# An antibody Fv against an ArsR/SmtB family transcription factor

The target, an ArsR/SmtB family metalloregulator from a Demequina species: MDPELEAQLLTQERDARLWAALSHPARRAVLEWLDVGPATATDLAGSISARFGVRRSRASQHLRALAAAGLVRVIHDGSERWYAIADDAALPVARWLRDRGLISERGEGR

The starting antibody Fv: VH: EVQLVQSGAEVKKPGASVKVSCKASGYDFTDDTIYWVRQAPGQGLEWIGEINLQINRKNFNEKFKSRATLTVDTSTSTAYLELSSLRSEDTAVYYCARRGRDTYWGQGTLVTVSS VL: DIQMTQSPSSLSASVGDRVTITCKASQNIEKFLAWFQQKPGKAPKGLIRSASILESGVPSRFSGSGSGTDFTLTISSLQPEDFATYYCQQFSFRSNTFGQGTKVEIK

Folding the sequences together gives this model.
């Protein structure tokens, strides 16, 4: 297999997961919750389940989808799994939006 | 416009309790983290604890865990800090603050504990 | 507990100077660090969240950088209204801690 072709396909697949992950309101809510700091897998799944009326297994699927898209990182601290926002995870989305002129070059804190 | 308005100054004797209120306005209180910080005269900032309403979790500085109670009343958008078994070293300005995209602080509440 | 050490404890600078304040964490705190400004008799004011994100209404001469354990607040051109005490705060895990503060005095 051509290594350069394989890298292209993996990038396209990763980008597709990123867009799909951002499309769901429960997953966007998790990203907002994590903006103020990390949280445990248990607490996040509980909050998703309570706020969106879904079973714990579905809530866990949301967390796995965010991790698979590279939007969150899993940090092991003792016996607990913590989730945190991943650095620069949405750069492909931001770049695509900017290239289309869909977001301003001016900063929000001007 | 986001505002956090705290209750007025209190004077207490050692061994008493104090309850400081923090009324929030100008945003959705239920999707928030309210934390409490104090500052003794001439000293730096000291975190007491927080309530994360997004995930229904309270966290405390171990120093205060046995004496501090954090509560909220969502119907009035008001957070409360209660500190019991007061000592003279608890004399400080007590602040509530909101963590989010932007940080907002209450005006502070002076609690004086005098023997 | 995660300890936050600020340096320097104080400094004196002239209007127009570039001022740098550092904050070091005893453990990796990712980017879960905020910077605050406090003037005498006033509540603290938020400047920077998540190590580098400027809060609304904060002048662009303020900037933050770093991740992990080493963090920097920079004022590119000091103004008379910038003399104050500056604090870092970590909020990465179960507890929070503040640095001890850095007092900036204008000559």
């Amino acid at each position: 297999m051509d290594p350069e072709l394989e890298a292209q396909l993996l990038t396209q697949e990763r980008d597709a997961r990123l867009w799909a992950a951002l499309s769901h309101p429960a997953r966007r809510a998790v990203l907002e919750w994590l903006d103020v700091g990390p949280a445990t897998a248990t607490d996040l799944a509980g909050s998703i389940s309570a706020r969106f009326g879904v079973r714990r297994s579905r809530a866990s699927q949301h967390l796995r989808a965010l991790a698979a898209a590279g939007l969150v990182r899993v940090i092991h601290d003792g016996s607990e799994r913590w989730y945190a926002i991943a650095d620069d995870a949405a750069l492909p989305v931001a770049r695509w939006l900017r290239d289309r002129g869909l977001i301003s070059e001016r900063g929000e804190g001007r | 416009e986001v505002q956090l308005v705290q209750s007025g100054a209190e004077v207490k004797k050692p061994g008493a309790s104090v309850k400081v209120s923090c009324k929030a306005s100008g945003y959705d209180f239920t999707d928030d983290t309210i934390y409490w910080v104090r500052q003794a005269p001439g000293q730096g900032l000291e975190w007491i604890g927080e309530i994360n309403l997004q995930i229904n979790r309270k966290n405390f500085n171990e120093k205060f865990k046995s004496r501090a109670t954090l509560t909220v009343d969502t119907s009035t958008s008001t957070a409360y800090l209660e500190l019991s078994s007061l000592r003279s070293e608890d004399t400080a300005v007590y602040y509530c603050a909101r963590r989010g995209r932007d940080t907002y602080w209450g005006q502070g509440t002076l609690v004086t504990v005098s023997s | 507990d995660i300890q936050m050490t600020q340096s320097p404890s104080s400094l004196s600078a002239s209007v127009g100077d570039r001022v740098t304040i550092t904050c070091k964490a005893s453990q990796n705190i990712e980017k879960f660090l905020a910077w605050f400004q406090q003037k005498p008799g006033k509540a603290p004011k938020g400047l920077i969240r998540s190590a580098s994100i400027l809060e609304s209404g904060v002048p662009s001469r303020f900037s933050g950088s770093g991740s992990g354990t080493d963090f920097t607040l920079t004022i590119s051109s000091l103004q008379p209204e910038d003399f104050a005490t500056y604090y870092c705060q970590q909020f990465s895990f179960r507890s929070n801690t503040f640095g001890q503060g850095t007092k900036v005095e204008i000559k």

The site spans three kinds of structure on the target. Helices supply Glu32, Trp33, Asp35, Val36, Asp43, Leu44, Ser47 and Arg51. Strands supply Arg73, Ile75, Asp77, Glu80, Trp82 and Ala84. Loops add Gly37, Pro38, Ala39, Thr40 and Asp87.

Every structure and binding effect here is inferred by computation, not measured. Antibody residues are marked HC or LC, for heavy or light chain, and numbered sequentially along each chain; unmarked residues are the target's. We compare each trial with the reference, the best design so far. At first that is the starting Fv, which the model cannot place on the target with confidence.

## CDR-L3 and CDR-H2

We begin with LC Ser92→Asn + LC Phe93→Trp + LC Arg94→Phe, and predicted binding is weaker. These mutations make CDR-L3 more aromatic and remove a positive charge. Neither version has a reliable pose, so we have no contacts to explain the drop and cannot blame any one mutation.

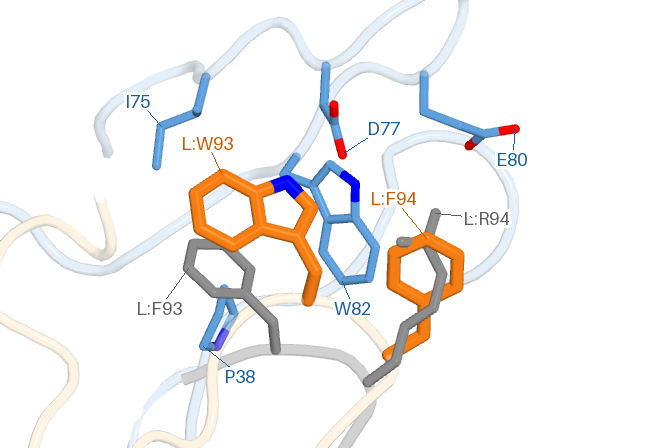
LC Phe93→Trp + LC Arg94→Phe near target Pro38, Ile75, Asp77, Glu80 and Trp82, with old side chains in gray, new ones in orange and target residues in blue. In every panel, a dashed line is a polar contact in that particular model; some don't hold up in repeat predictions, and the text doesn't count them.

Trial 2, HC Leu53→Tyr, leaves predicted binding about the same. A larger ring with a hydroxyl replaces an aliphatic side chain in CDR-H2, but the placement of the Fv remains uncertain. The starting design stays as the reference.

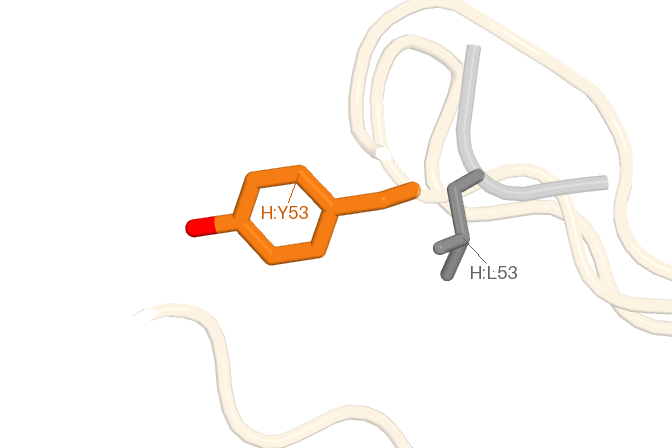
HC Leu53→Tyr, with no target residue close enough to be drawn.

Back in CDR-L3, LC Phe93→Leu is expected neither to help nor to hurt. We have exchanged one hydrophobic side chain for another, and there is still no dependable pose to inspect.

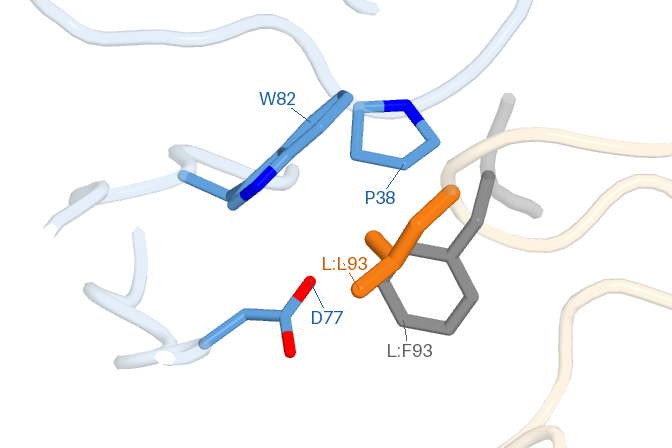
LC Phe93→Leu beside target Pro38, Asp77 and Trp82.

At the same position, LC Phe93→Arg is expected to be a far stronger binder. The model now settles on a pose, in which LC Arg93 forms a salt bridge with Asp77 and packs against Trp82. Arginine suits such a spot because its charged tip can pair with an acid while its long stem lies along a ring. Phenylalanine, leucine and tryptophan could offer the packing but not the charge, which is probably what matters. This design becomes the reference.

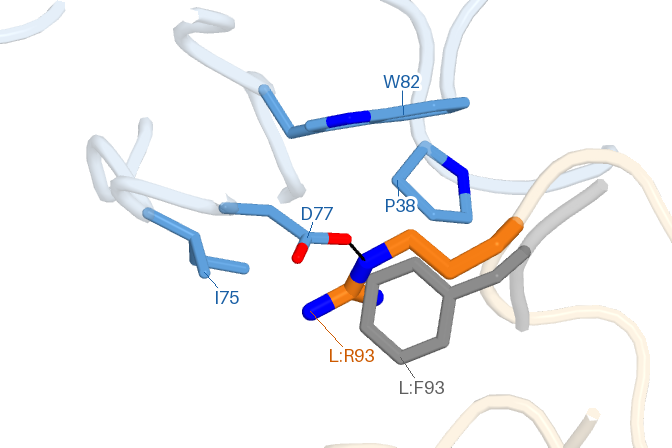
LC Phe93→Arg among target Pro38, Ile75, Asp77 and Trp82.

Next door, LC Arg94→Phe gives a poorer predicted binder. In the reference, LC Arg94 makes a salt bridge with Glu80 and also rests on Trp82. Phenylalanine keeps the ring contact but gives up the bridge, and LC Arg93 picks up some packing on Asp77. The likely lesson is that packing alone cannot replace a polar partnership here, so we keep the arginine.

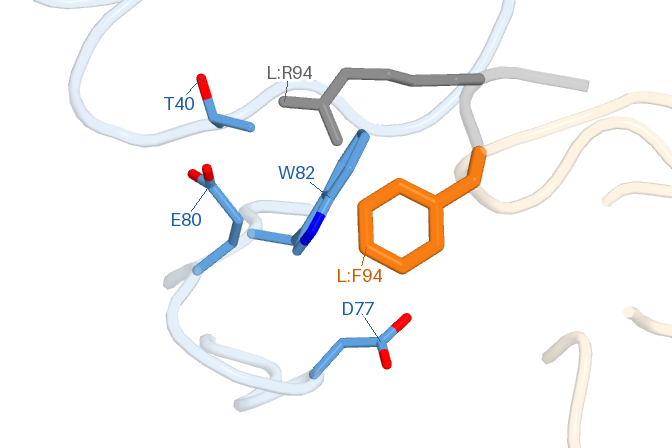
LC Arg94→Phe with target Thr40, Asp77, Glu80 and Trp82.

Trial 6 combines HC Ile55→Val + LC Ser92→Asn + LC Arg94→Tyr, and predicted binding is essentially unchanged. Again the Glu80 bridge goes, but LC Tyr94 packs on Ala39 and Trp82 and hydrogen-bonds to Asp43 and the backbone of Thr40. HC Val55 rests on Asp43, which the isoleucine only brushed, while LC Asn92 just grazes Pro38. Elsewhere, LC Arg93 gains packing on Asp77 and HC Gln54 loses a backbone hydrogen bond to Arg51.

The tyrosine's hydrogen bonds may make up for the lost bridge, which phenylalanine could not do, although the other mutations cloud that comparison. The reference stands.

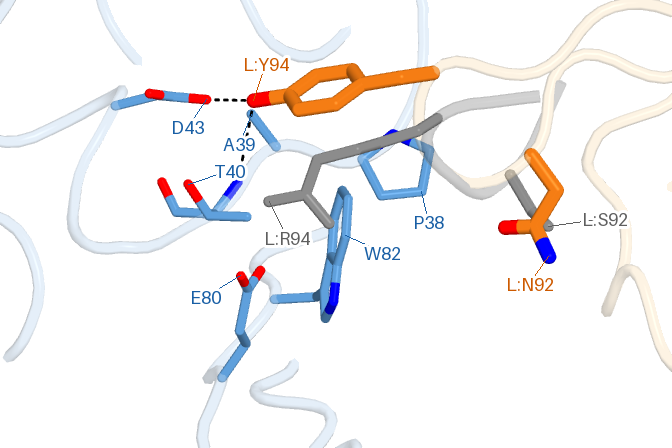
LC Arg94→Tyr + LC Ser92→Asn with target Pro38, Ala39, Thr40, Asp43, Glu80 and Trp82.

With LC Ser92→Thr, the Fv is far less likely to bind, by the model, and its pose is no longer reliable. The serine only skims Pro38 and Trp82, so its contacts do not explain a loss this large. The bigger asparagine allowed a pose in the previous trial, so size alone seems an unlikely cause. Perhaps threonine's branch, right beside the backbone, disturbs the loop that presents the two arginines.

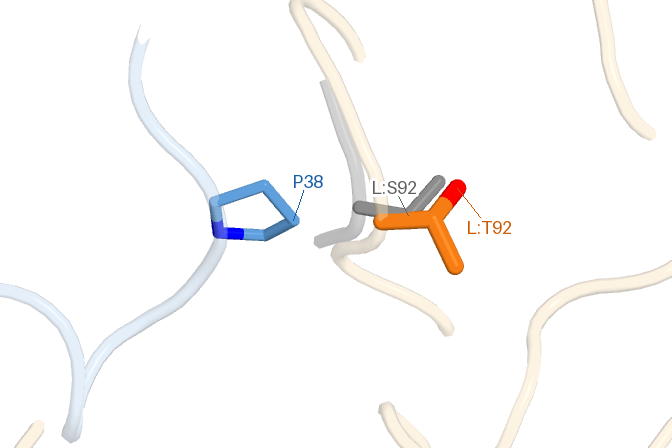
LC Ser92→Thr next to target Pro38.

The combination HC Leu53→Tyr + LC Phe91→Leu + LC Ser92→Ala is expected to hurt. LC Phe91 lies against Val36 and Gly37, whereas leucine makes only glancing contact there. LC Ala92 sits much as the serine did. In CDR-H2, position 53 loses its backbone hydrogen bond to Arg51, and HC Gln54 loses its hold on Trp33, Ser47 and Arg51.

LC Arg94 does gain a salt bridge with Asp43, apparently too little to offset the loosening in both chains. We cannot divide the cost among the mutations, and we keep none.

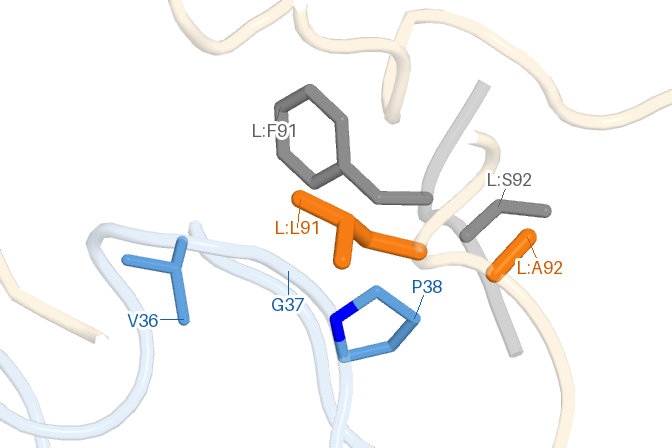
LC Phe91→Leu + LC Ser92→Ala facing target Val36, Gly37 and Pro38.

## CDR-H2, CDR-L1 and the flanks of the site

Trial 9 is HC Gln54→Gly, and predicted binding is stronger. The glutamine packs on Trp33, but its hydrogen bonds to Ser47 and Arg51 are backbone bonds, and glycine keeps both. With the side chain gone, HC Asp31 packs on Trp33 and HC Thr33 on Val36.

There are costs. HC Asp31 comes close to the like-charged Glu32, and packing is lost between LC Lys31 and Asp87, LC Phe32 and Gly37, and LC Phe91 and Val36. A plausible reading is that removing bulk lets the heavy chain settle against the helix. We carry the glycine forward in a new reference.

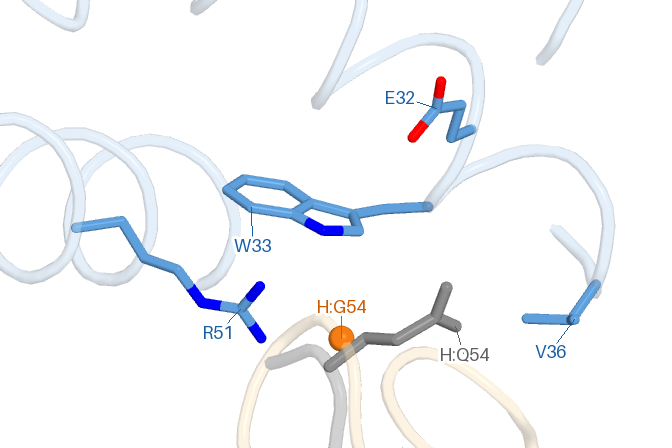
HC Gln54→Gly near target Glu32, Trp33, Val36 and Arg51.

Now take HC Ile55→Asn + LC Glu30→Trp + LC Phe32→Gln: a much poorer predicted binder, with no trustworthy pose. In the reference, HC Ile55 packs on Trp33 and Asp43, LC Glu30 on Ile75, and LC Phe32 on Pro38 and Ala84. Two hydrophobic contacts turn polar, and a bulky ring arrives in CDR-L1. Any of these could be responsible, and the trial does not separate them.

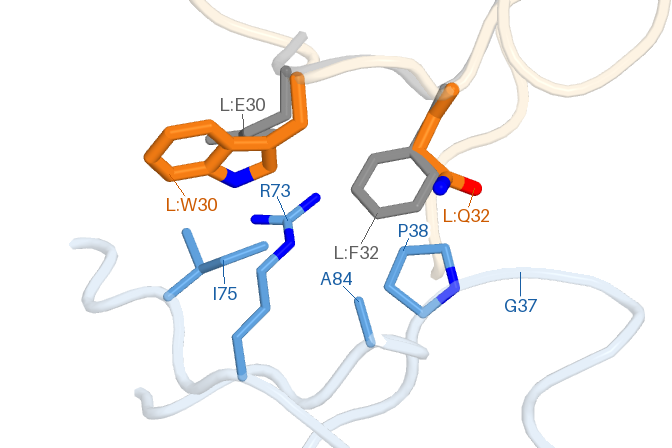
LC Glu30→Trp + LC Phe32→Gln, laid onto the earlier design's pose, with target Gly37, Pro38, Arg73, Ile75 and Ala84.

On its own, HC Arg57→His is expected to be a far weaker binder. The arginine forms a salt bridge with Asp43, and with histidine the model can no longer place the Fv with confidence. Histidine is shorter and mostly uncharged at neutral pH, so it probably cannot supply that anchor. HC Arg57 stays.

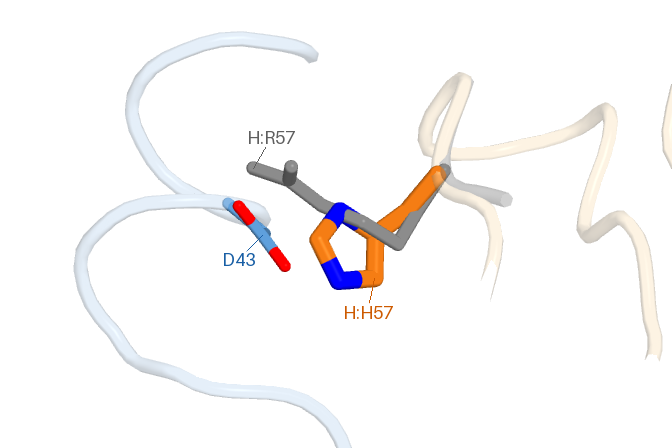
HC Arg57→His opposite target Asp43.

## The surface around Val36 and Gly37

For HC Gly100→Ser + LC Glu30→Pro + LC Phe91→Leu, predicted binding is much weaker. HC Ser100 skims Val36 just as the glycine did. LC Pro30 gives up the packing on Ile75 and only grazes Arg73, and LC Leu91 no longer lies firmly on Gly37. HC Gly54 also loses its bond to Arg51, and LC Arg93 its packing on Trp82.

Both trials containing LC Leu91 fare badly. A flat ring may cover the exposed backbone of a glycine better than leucine can, but neither trial isolates that effect.

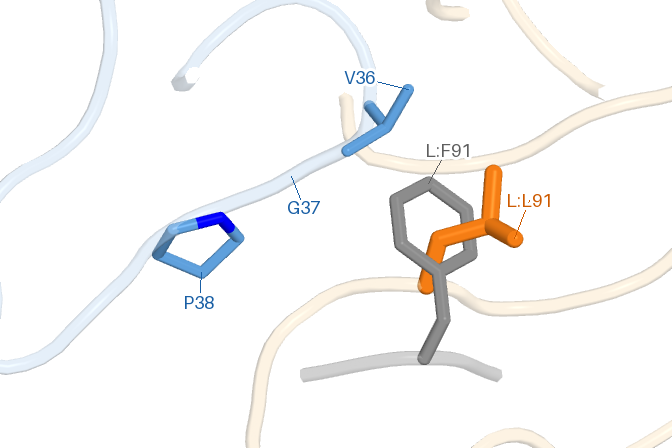
LC Phe91→Leu over target Val36, Gly37 and Pro38.

In CDR-H3, HC Arg99→Met is expected to hurt a great deal. Arginine packs on Val36, while methionine scarcely reaches it, even though it is the more hydrophobic residue. That small contact hardly explains so large a drop. No salt bridge is modelled here, but the positive charge may matter near Glu32 and Asp35, or may help shape the loop.

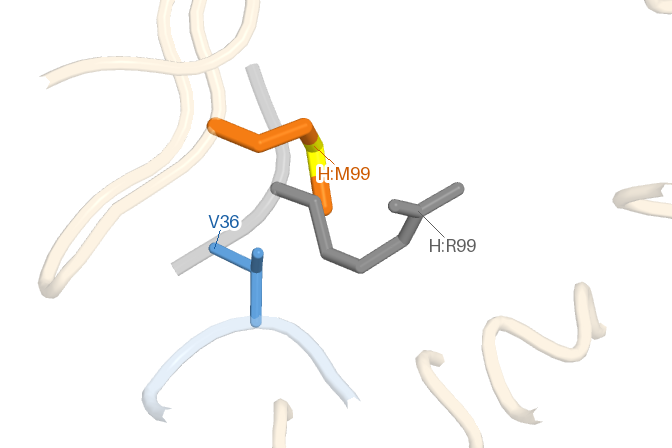
HC Arg99→Met beside target Val36.

One position along, HC Gly100→Lys makes no real difference to predicted binding. The lysine brushes Glu32, Asp35 and Val36 but forms no salt bridge. Simply putting a positive charge near acids is apparently not enough, and the glycine remains.

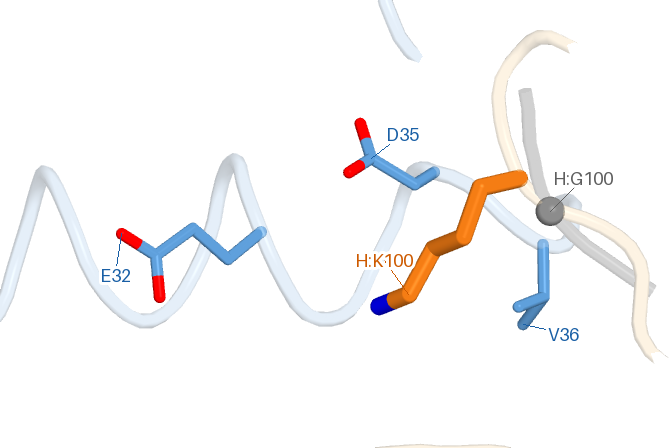
HC Gly100→Lys near target Glu32, Asp35 and Val36.

In CDR-H1, HC Asp31→Gln is about as likely to bind as the reference, by the model. Glutamine removes the like-charge encounter with Glu32, keeps the packing on Trp33 and adds a hydrogen bond to it. It also gives up the aspartate's salt bridge with Arg51. Those changes seem to cancel, and we keep the aspartate.

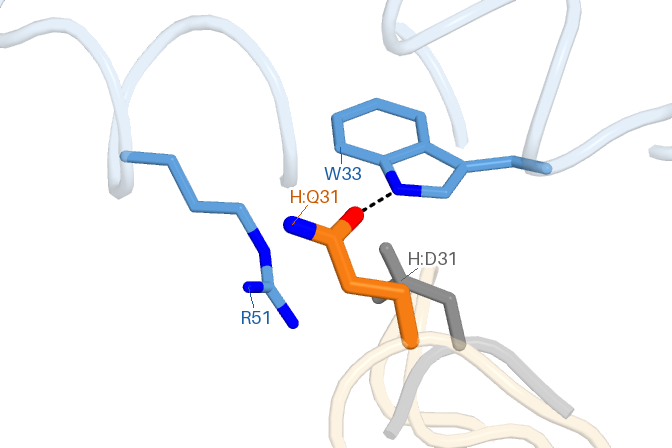
HC Asp31→Gln with target Trp33 and Arg51.

Trial 16, HC Thr33→Ala + HC Arg99→Lys + LC Phe91→Tyr, yields a better predicted binder. HC Ala33 and HC Lys99 still pack on Val36, and LC Tyr91 still lies on Gly37, so the contacts do not explain the gain. Lysine keeps the charge that methionine lacked, and tyrosine keeps the ring that leucine lacked. All three mutations go forward, with none credited alone.

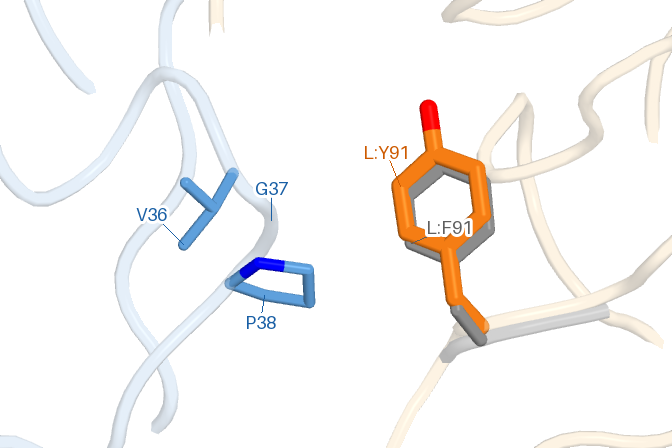
LC Phe91→Tyr against target Val36, Gly37 and Pro38.

## The whole interface

That design is the best overall, carrying HC Thr33→Ala + HC Gln54→Gly + HC Arg99→Lys + LC Phe91→Tyr + LC Phe93→Arg. It is expected to be a far stronger binder than the starting Fv, though the model is only moderately confident of its interface.

Its sequence: VH: EVQLVQSGAEVKKPGASVKVSCKASGYDFTDDAIYWVRQAPGQGLEWIGEINLGINRKNFNEKFKSRATLTVDTSTSTAYLELSSLRSEDTAVYYCARKGRDTYWGQGTLVTVSS VL: DIQMTQSPSSLSASVGDRVTITCKASQNIEKFLAWFQQKPGKAPKGLIRSASILESGVPSRFSGSGSGTDFTLTISSLQPEDFATYYCQQYSRRSNTFGQGTKVEIK

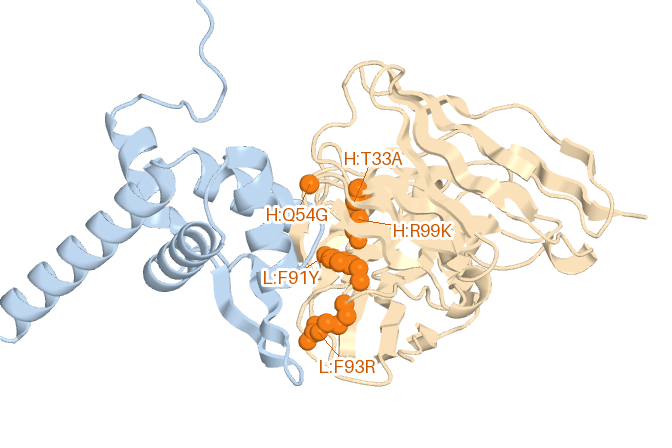
The final complex, with the target in pale blue, the Fv in pale orange and the side chains that differ from the start as orange spheres.

So what does this target want? The predictions favor positive side chains that actually pair with its acids: LC Arg93 with Asp77, LC Arg94 with Glu80, and HC Arg57 with Asp43. The two light-chain arginines also pack on Trp82. LC Lys31 pairs with Asp87 in the final model, though no trial tests it.

In the middle of the site, they favor an aromatic ring at LC 91 over Gly37, with a small residue at HC 33 and a long, positive one at HC 99 against Val36. Glycine suits HC 54, where the backbone bonds to Ser47. The packing of HC Ile55 on Trp33, LC Phe32 on Pro38 and Ala84, and LC Glu30 on Ile75 looks worth keeping, although those positions change only in combinations. HC 31 and HC 100 appear more forgiving.

The predictions argue against purely hydrophobic side chains at LC 93, LC 94 and HC 99, against histidine at HC 57, and against threonine at LC 92, where even one added methyl group is expected to cost a great deal.